The target is a bacterial helix-turn-helix protein.

Target sequence: MHNLSADERKALIAQIDEALASNTMSIGEAIKKIRTELYGMNQNDYAKFINVSDKTLRDVEKGNTDARLSIINKLLAPGSFQVSARVVKRVI

Starting binder sequence: DDEEEEELEEEAEEIADFMREFVREHAEIIENARSGSGAAREARRAQRKLLEALADFRALGPEEFDEVQRAKMDFGHAFVRFRRAEEAEERRRQ

Predicted complex (target, then binder):
Amino acid sequence: MHNLSADERKALIAQIDEALASNTMSIGEAIKKIRTELYGMNQNDYAKFINVSDKTLRDVEKGNTDARLSIINKLLAPGSFQVSARVVKRVI
Amino acid sequence: DDEEEEELEEEAEEIADFMREFVREHAEIIENARSGSGAAREARRAQRKLLEALADFRALGPEEFDEVQRAKMDFGHAFVRFRRAEEAEERRRQ
């Protein structure tokens, strides 16, 4: 049972967002953080939630995969994230 | 800034649409289950609350973002309990 306050949830999501934007956190690490810190779920439960195999989730979290974009987006959606692309003209 | 607000509202609606489709896929799993368990009823109730929260998302601003997030978390946990109950039922049949 994971009882973050509203402020704690907002801070966690903002932390993940900033780390992804600055490339200090991988997408797999973000999924793991969403799963463990936001949802309080082990891999077996999160895989049940998303409807993917335990192996798929494990591989994505480790970065050892050519997972489809649709799978990545499903794993990120519970934290309100999705993958997008940017023009590589500016680095922020 | 009206352009900035329009962009934020558009992003919020895209996320809501994605989440509604995600919930719809889960609804099929619940409806196809053979058990009429209490866990299935709880999952359907959490699903309805999430869909209600998503319907009002644009109208209420940033604080409603967390209401949706909480509803997603409630649904996720209820859905996992449903899946576990379904697996336990399957084991009893074997």
């Amino acid at each position: 049972m994971h009882n973050l306050s509203a402020d704690e949830r907002k801070a966690l999501i903002a932390q993940i967002d900033e780390a992804l934007a600055s490339n200090t956190m991988s997408i797999g690490e973000a999924i793991k953080k969403i799963r463990t810190e936001l949802y309080g779920m082990n891999q077996n439960d999160y895989a049940k939630f998303i409807n993917v195999s335990d192996k798929t989730l494990r591989d994505v979290e480790k970065g050892n995969t050519d997972a489809r974009l649709s799978i990545i987006n499903k794993l990120l959606a519970p934290g309100s994230f999705q993958v997008s692309a940017r023009v590589v003209k500016r680095v922020i | 800034d009206d352009e900035e607000e329009e962009e934020l509202e558009e992003e919020a609606e895209e996320i809501a649409d994605f989440m509604r489709e995600f919930v719809r896929e889960h609804a099929e799993i619940i409806e196809n289950a053979r058990s009429g368990s209490g866990a299935a009823r709880e999952a359907r109730r959490a699903q309805r609350k999430l869909l209600e929260a998503l319907a009002d998302f644009r109208a209420l601003g940033p604080e409603e973002f967390d209401e949706v997030q909480r509803a997603k978390m409630d649904f996720g946990h209820a859905f996992v309990r449903f899946r576990r109950a379904e697996e336990a039922e399957e084991r009893r049949r074997q």

All structures and binding changes are computed predictions, unconfirmed by measurement.

## Design 1

With I29H/D66W/M73H, predicted binding is weaker than for the starting binder. On binder helix 3, Trp66 trades a salt bridge with target Arg9 for packing, and the more polar His73 loses methionine's contact with target Leu38. His29, on helix 1, only grazes target Asn51. Any of these losses may contribute.

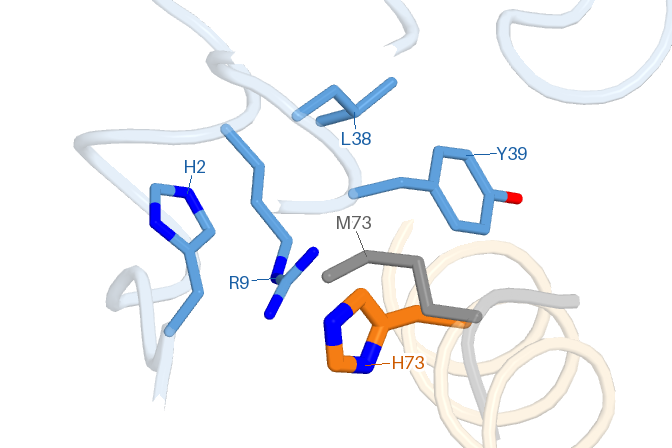
M73H beside target Arg9, Leu38 and Tyr39, with the old side chain gray, the new one orange and target residues blue. Throughout, dashed lines are the polar contacts of just the one model drawn; the text goes by what most predictions agree on, which may be fewer bonds.

## Design 2

L54I/K72M makes predicted binding stronger, and both swaps are carried forward. Binder Met72 gives up lysine's hydrogen bonds to target Ser80 and the Ala77 backbone and rests against Pro78, while binder Phe22 gains contact with target Ala77. Position 54, on helix 2, makes no lasting target contact, so nonpolar packing at 72 is the likelier explanation, though it is not isolated.

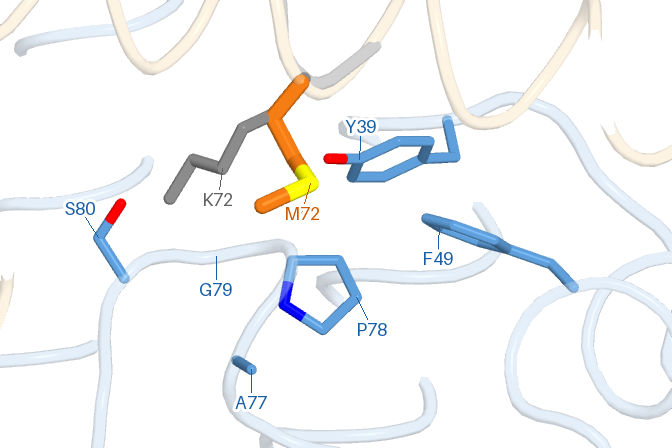
K72M near target Ala77, Pro78 and Ser80.

## Design 3

Predicted binding is weaker with V80I/E87D than for the best design so far. Binder Ile80 adds contact with target Lys48, and binder Asp87 keeps the salt bridge to it, but binder Arg83 stops packing there. The larger isoleucine may crowd this part of helix 3.

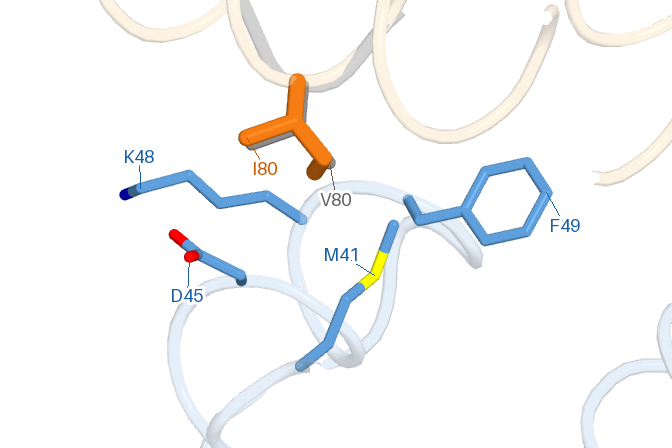
V80I among target Met41, Asp45, Lys48 and Phe49.

## Design 4

F79H/R83L leaves predicted binding much weaker. Binder His79 loses phenylalanine's packing against target Phe49. Binder Leu83 still touches target Lys48 but cannot form arginine's hydrogen bond to its backbone. Either loss could matter.

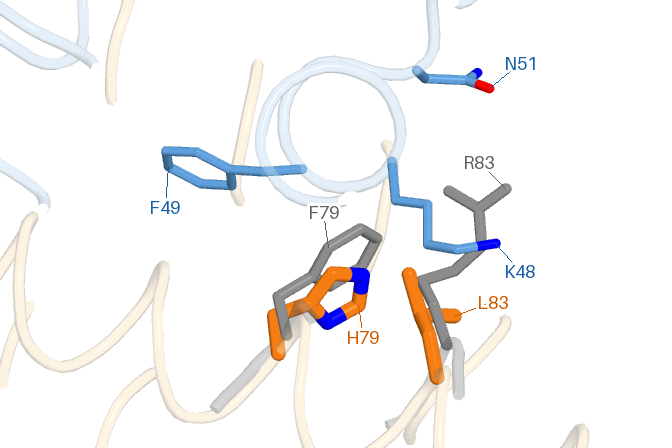
F79H/R83L beside target Lys48, Phe49 and Asn51.

## Design 5

For I15L/F75R, predicted binding is much weaker. Binder Arg75 scarcely reaches target Phe49, where phenylalanine packs, and a charge probably suits this aromatic surface poorly. Binder Leu15 gains contact with target Ser80, while binder Gln69 shifts from target Ile13, Tyr39 and Pro78 to Arg9.

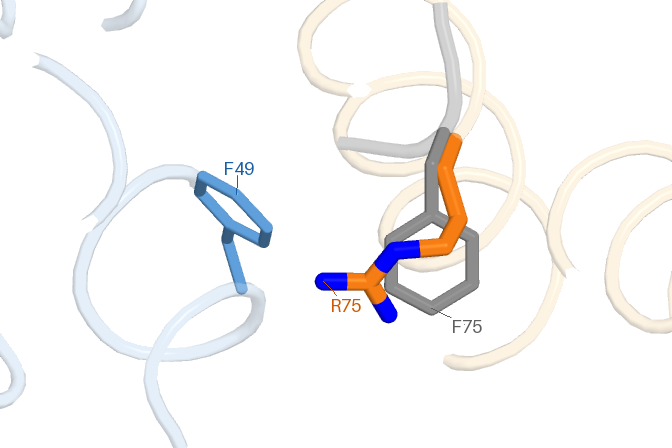
F75R next to target Phe49.

## Design 6

E25D/E87P gives weaker predicted binding. The shorter binder Asp25 loses the salt bridge to target Lys74, and binder Pro87 loses the one to target Lys48. Proline may also disturb helix 3, since it lacks the backbone NH that helical hydrogen bonding needs.

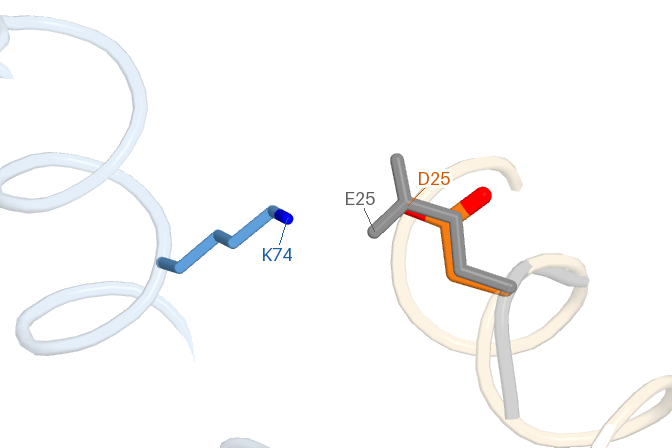
E25D near target Lys74.

## Design 7

Predicted binding is about the same with F18Q/F79Y. Binder Gln18 exchanges packing against target Asn73 and Ala77 for a hydrogen bond to Gln82. Binder Tyr79, unlike histidine, preserves the ring contact with target Phe49, and it adds a hydrogen bond to target Asn51. Gains and losses may balance, and neither swap is kept.

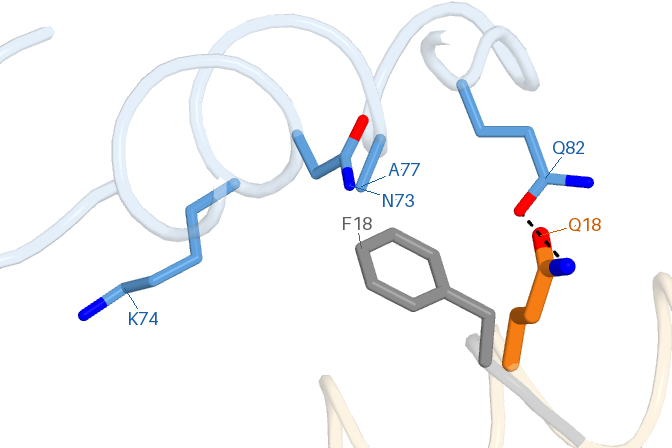
F18Q near target Asn73, Ala77 and Gln82.

## Design 8

With F65L/D66N/R83Q, predicted binding becomes much weaker. Binder Leu65 largely withdraws from target Ser80, neutral Asn66 loses the salt bridge to target Arg9, and Gln83 loses the hydrogen bond to target Lys48's backbone. Contacts thin out along helix 3, so no single swap can be blamed.

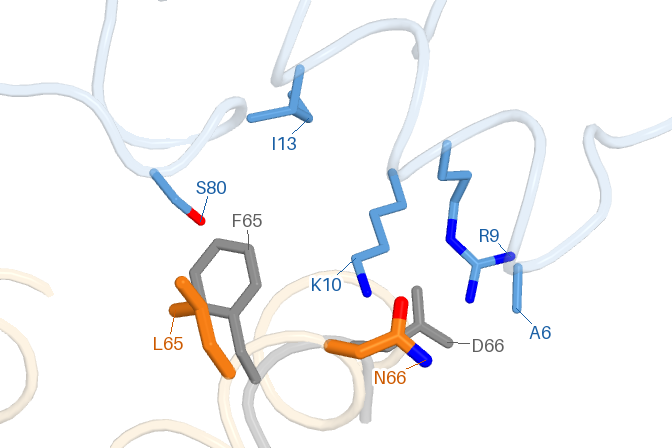
F65L/D66N near target Ala6, Arg9, Lys10 and Ser80.

## Design 9

F22Y/M72Q results in weaker predicted binding. On helix 1, binder Tyr22 retains target Phe49 and Ala77 but loses Ile50 and Lys74. Binder Gln72 still meets target Pro78. Both swaps bring polar groups to a largely nonpolar patch, which may be the cost.

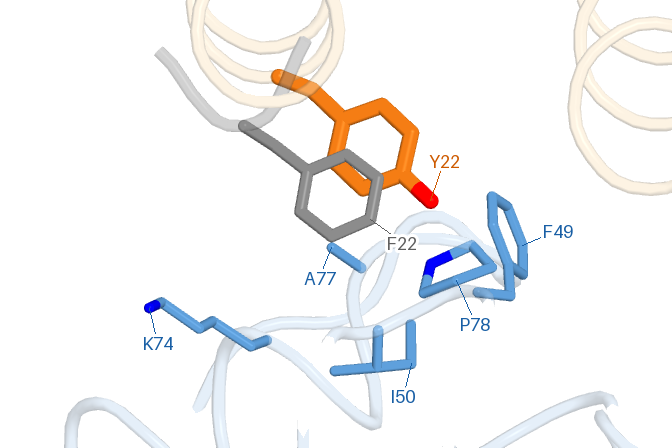
F22Y among target Phe49, Ile50, Lys74 and Ala77.

## Design 10

I29L/Q69E/E87D leaves predicted binding essentially unchanged and is not retained. Binder Glu69 replaces hydrogen bonds to target Tyr39, Pro78 and Ser80 with a possibly compensating salt bridge to Arg9. Binder Leu29 lies against target Asn51. Binder Asp87 again pairs with target Lys48, suggesting that V80I is the costlier swap in design 3.

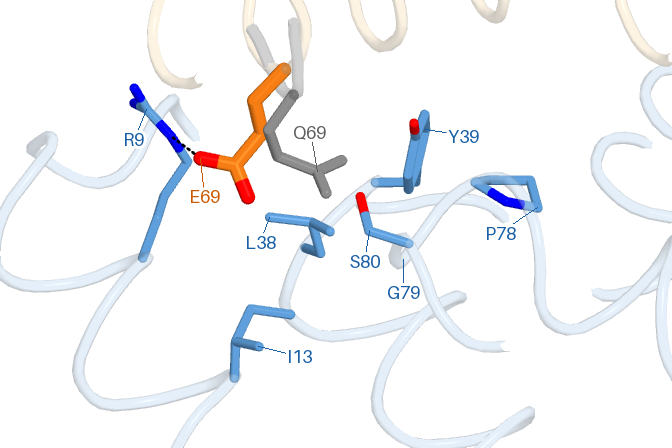
Q69E among target Arg9, Tyr39, Pro78 and Ser80.

## Design 11

Predicted binding is weaker for F18Q/I29Y/M72N. Binder Tyr29 and Asn72 hydrogen-bond to target Asn51 and Tyr39, respectively. However, binder position 18 loses its packing against target Asn73 and Ala77, and position 72 leaves target Pro78. The new polar contacts apparently fail to repay the lost packing.

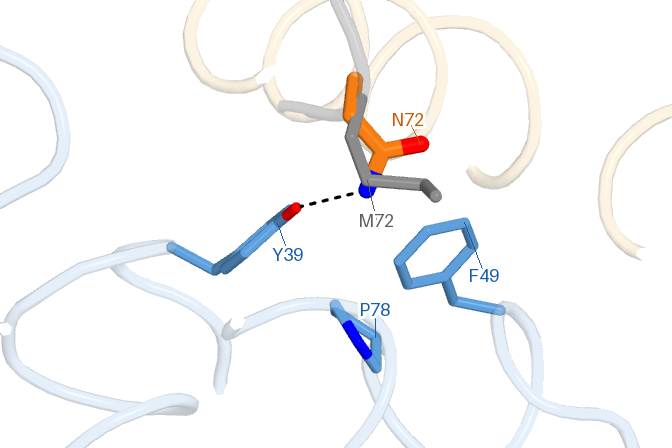
M72N near target Tyr39, Phe49 and Pro78.

## Design 12

With E14R/I15R/Q69R, predicted binding holds about level, and the swaps are dropped. Binder Arg14 and Arg15 make little or no target contact. Binder Arg69 lies along target Arg9, Ile13 and Leu38 and keeps the hydrogen bond to Ser80. Position 69 thus seems to tolerate either charge.

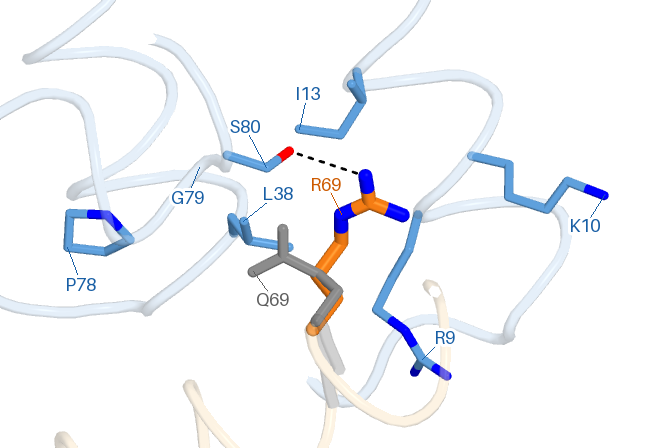
Q69R among target Arg9, Ile13, Leu38 and Ser80.

## Design 13

M19H/R70E/G76A yields stronger predicted binding and becomes the best design so far. Binder Glu70 turns a like-charge approach to target Arg9 into a salt bridge and adds a backbone hydrogen bond with target His2. Binder Ala76 sets a methyl group against target Tyr39 and Phe49, where glycine offers little. On helix 1, binder His19 replaces packing against target Ser80 with a hydrogen bond. All three may help, even though binder Asp66 loses its salt bridge to target Arg9.

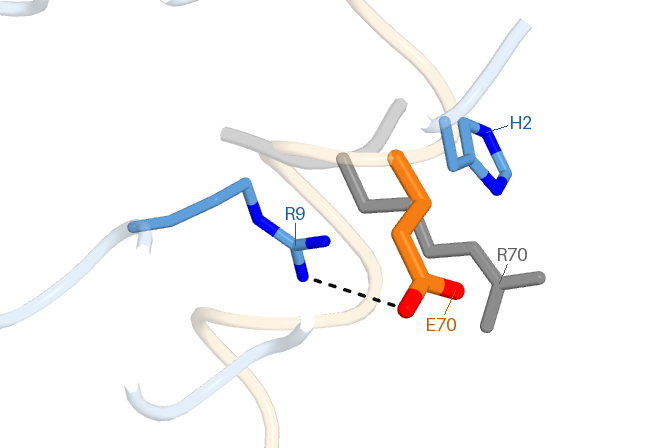
R70E beside target His2 and Arg9.

## Design 14

For E11R/I15L/H26S, predicted binding is weaker than for design 13. The small binder Ser26 loses both packing and a backbone hydrogen bond with target Phe49. Binder Leu15 only brushes target Ala77 and Ser80, and binder His19 loses its hydrogen bond. These losses seem to outweigh a new salt bridge from binder Arg11 to target Asp17.

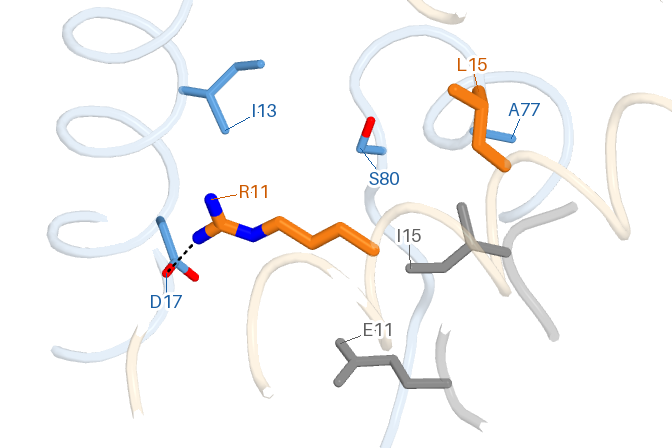
E11R/I15L near target Asp17, Ala77 and Ser80, with the old binder overlaid on the new pose.

## Design 15

Predicted binding stays much the same with E11R/M73I, which is not kept. Binder Arg11 finds no stable partner this time. Binder Ile73 loses target Arg9 but still meets His2, Leu38 and Tyr39, suggesting that another nonpolar side chain can stand in for methionine.

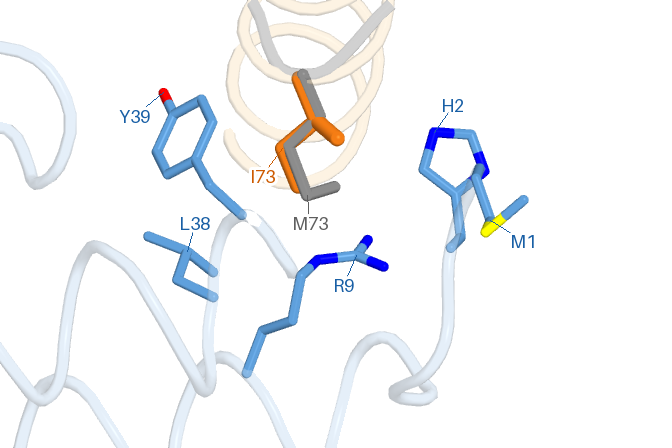
M73I among target His2, Arg9, Leu38 and Tyr39.

## Design 16

E9R/E70L/M73V makes little difference to predicted binding and is also set aside. Binder Arg9 stays off the interface, and binder Val73 retains target Leu38 and Tyr39. Binder Leu70 packs against target Arg9 without a salt bridge, while binder Asp66 regains its own. Avoiding positive charge at position 70 may therefore matter more than having glutamate there.

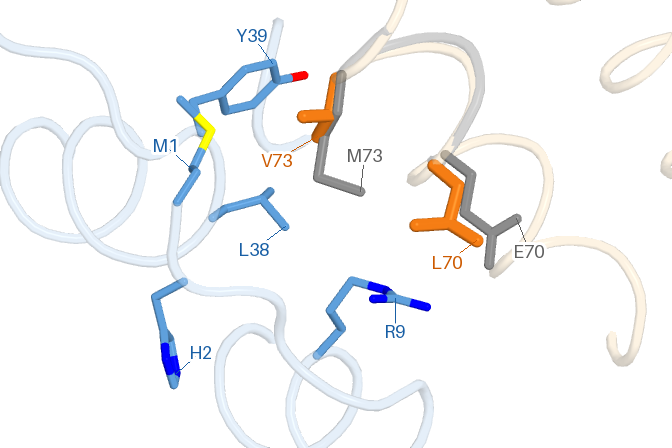
E70L/M73V near target His2, Arg9, Leu38 and Tyr39.

## Design 17

With E25Y/H26V/D74T, predicted binding is much weaker. Binder Tyr25 gains packing and a hydrogen bond with target Lys74. However, binder Val26 loses the backbone hydrogen bond and most contact with target Phe49, and binder Thr74 loses aspartate's hydrogen bond to target His2. Like design 14, this points to binder His26 without isolating it.

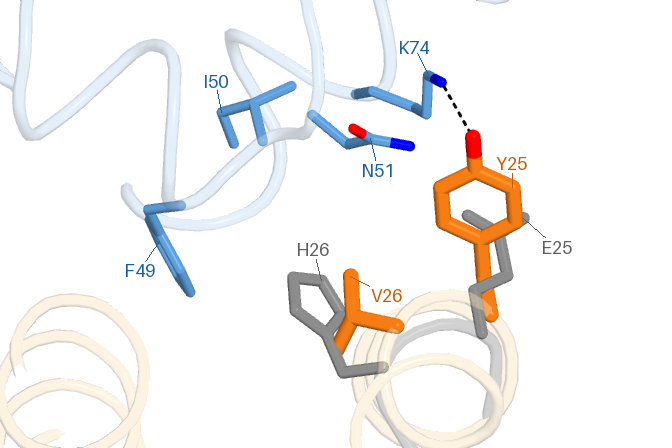
E25Y/H26V near target Phe49 and Lys74.

## Final design

Design 13 is the best overall, with stronger predicted binding than the start and a confidently modelled interface. It carries M19H/L54I/R70E/K72M/G76A.

Final sequence: DDEEEEELEEEAEEIADFHREFVREHAEIIENARSGSGAAREARRAQRKLLEAIADFRALGPEEFDEVQEAMMDFAHAFVRFRRAEEAEERRRQ

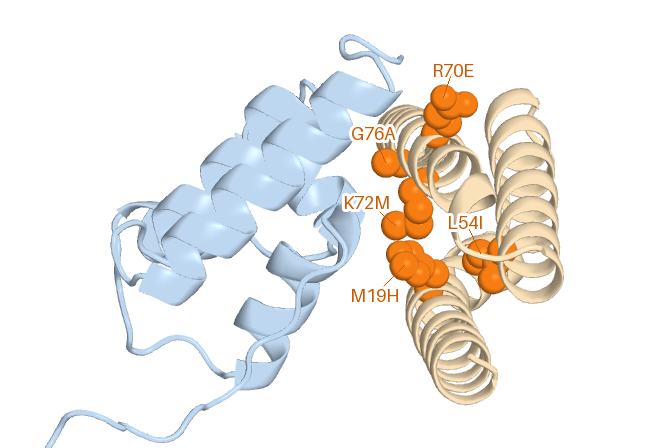
The final complex, with the target pale blue, the binder pale orange and side chains that differ from the start as orange spheres.

## What the predictions favor

Because every design combines swaps, preferences at single positions are inferences. The predictions favor surrounding target Phe49 from binder helices 1 and 3, with phenylalanine at 22 and 75, phenylalanine or tyrosine at 79, and compact Ala76 and Val80. Binder His26 and Arg83 add hydrogen bonds to the target backbone at Phe49 and Lys48, and every design replacing either has weaker predicted binding.

Nonpolar side chains are favored at binder positions 72 (methionine) and 73 (methionine, isoleucine or valine). So are acids at 66 or 70 for target Arg9 and at 87 for target Lys48, along with hydrogen bonds from binder His19 and Asp74 to target Ser80 and His2. Binder position 69 is permissive.

The predictions disfavor arginine at binder positions 70 and 75, polar residues at 72, proline at 87, and giving up the contacts around target Phe49 for new ones elsewhere.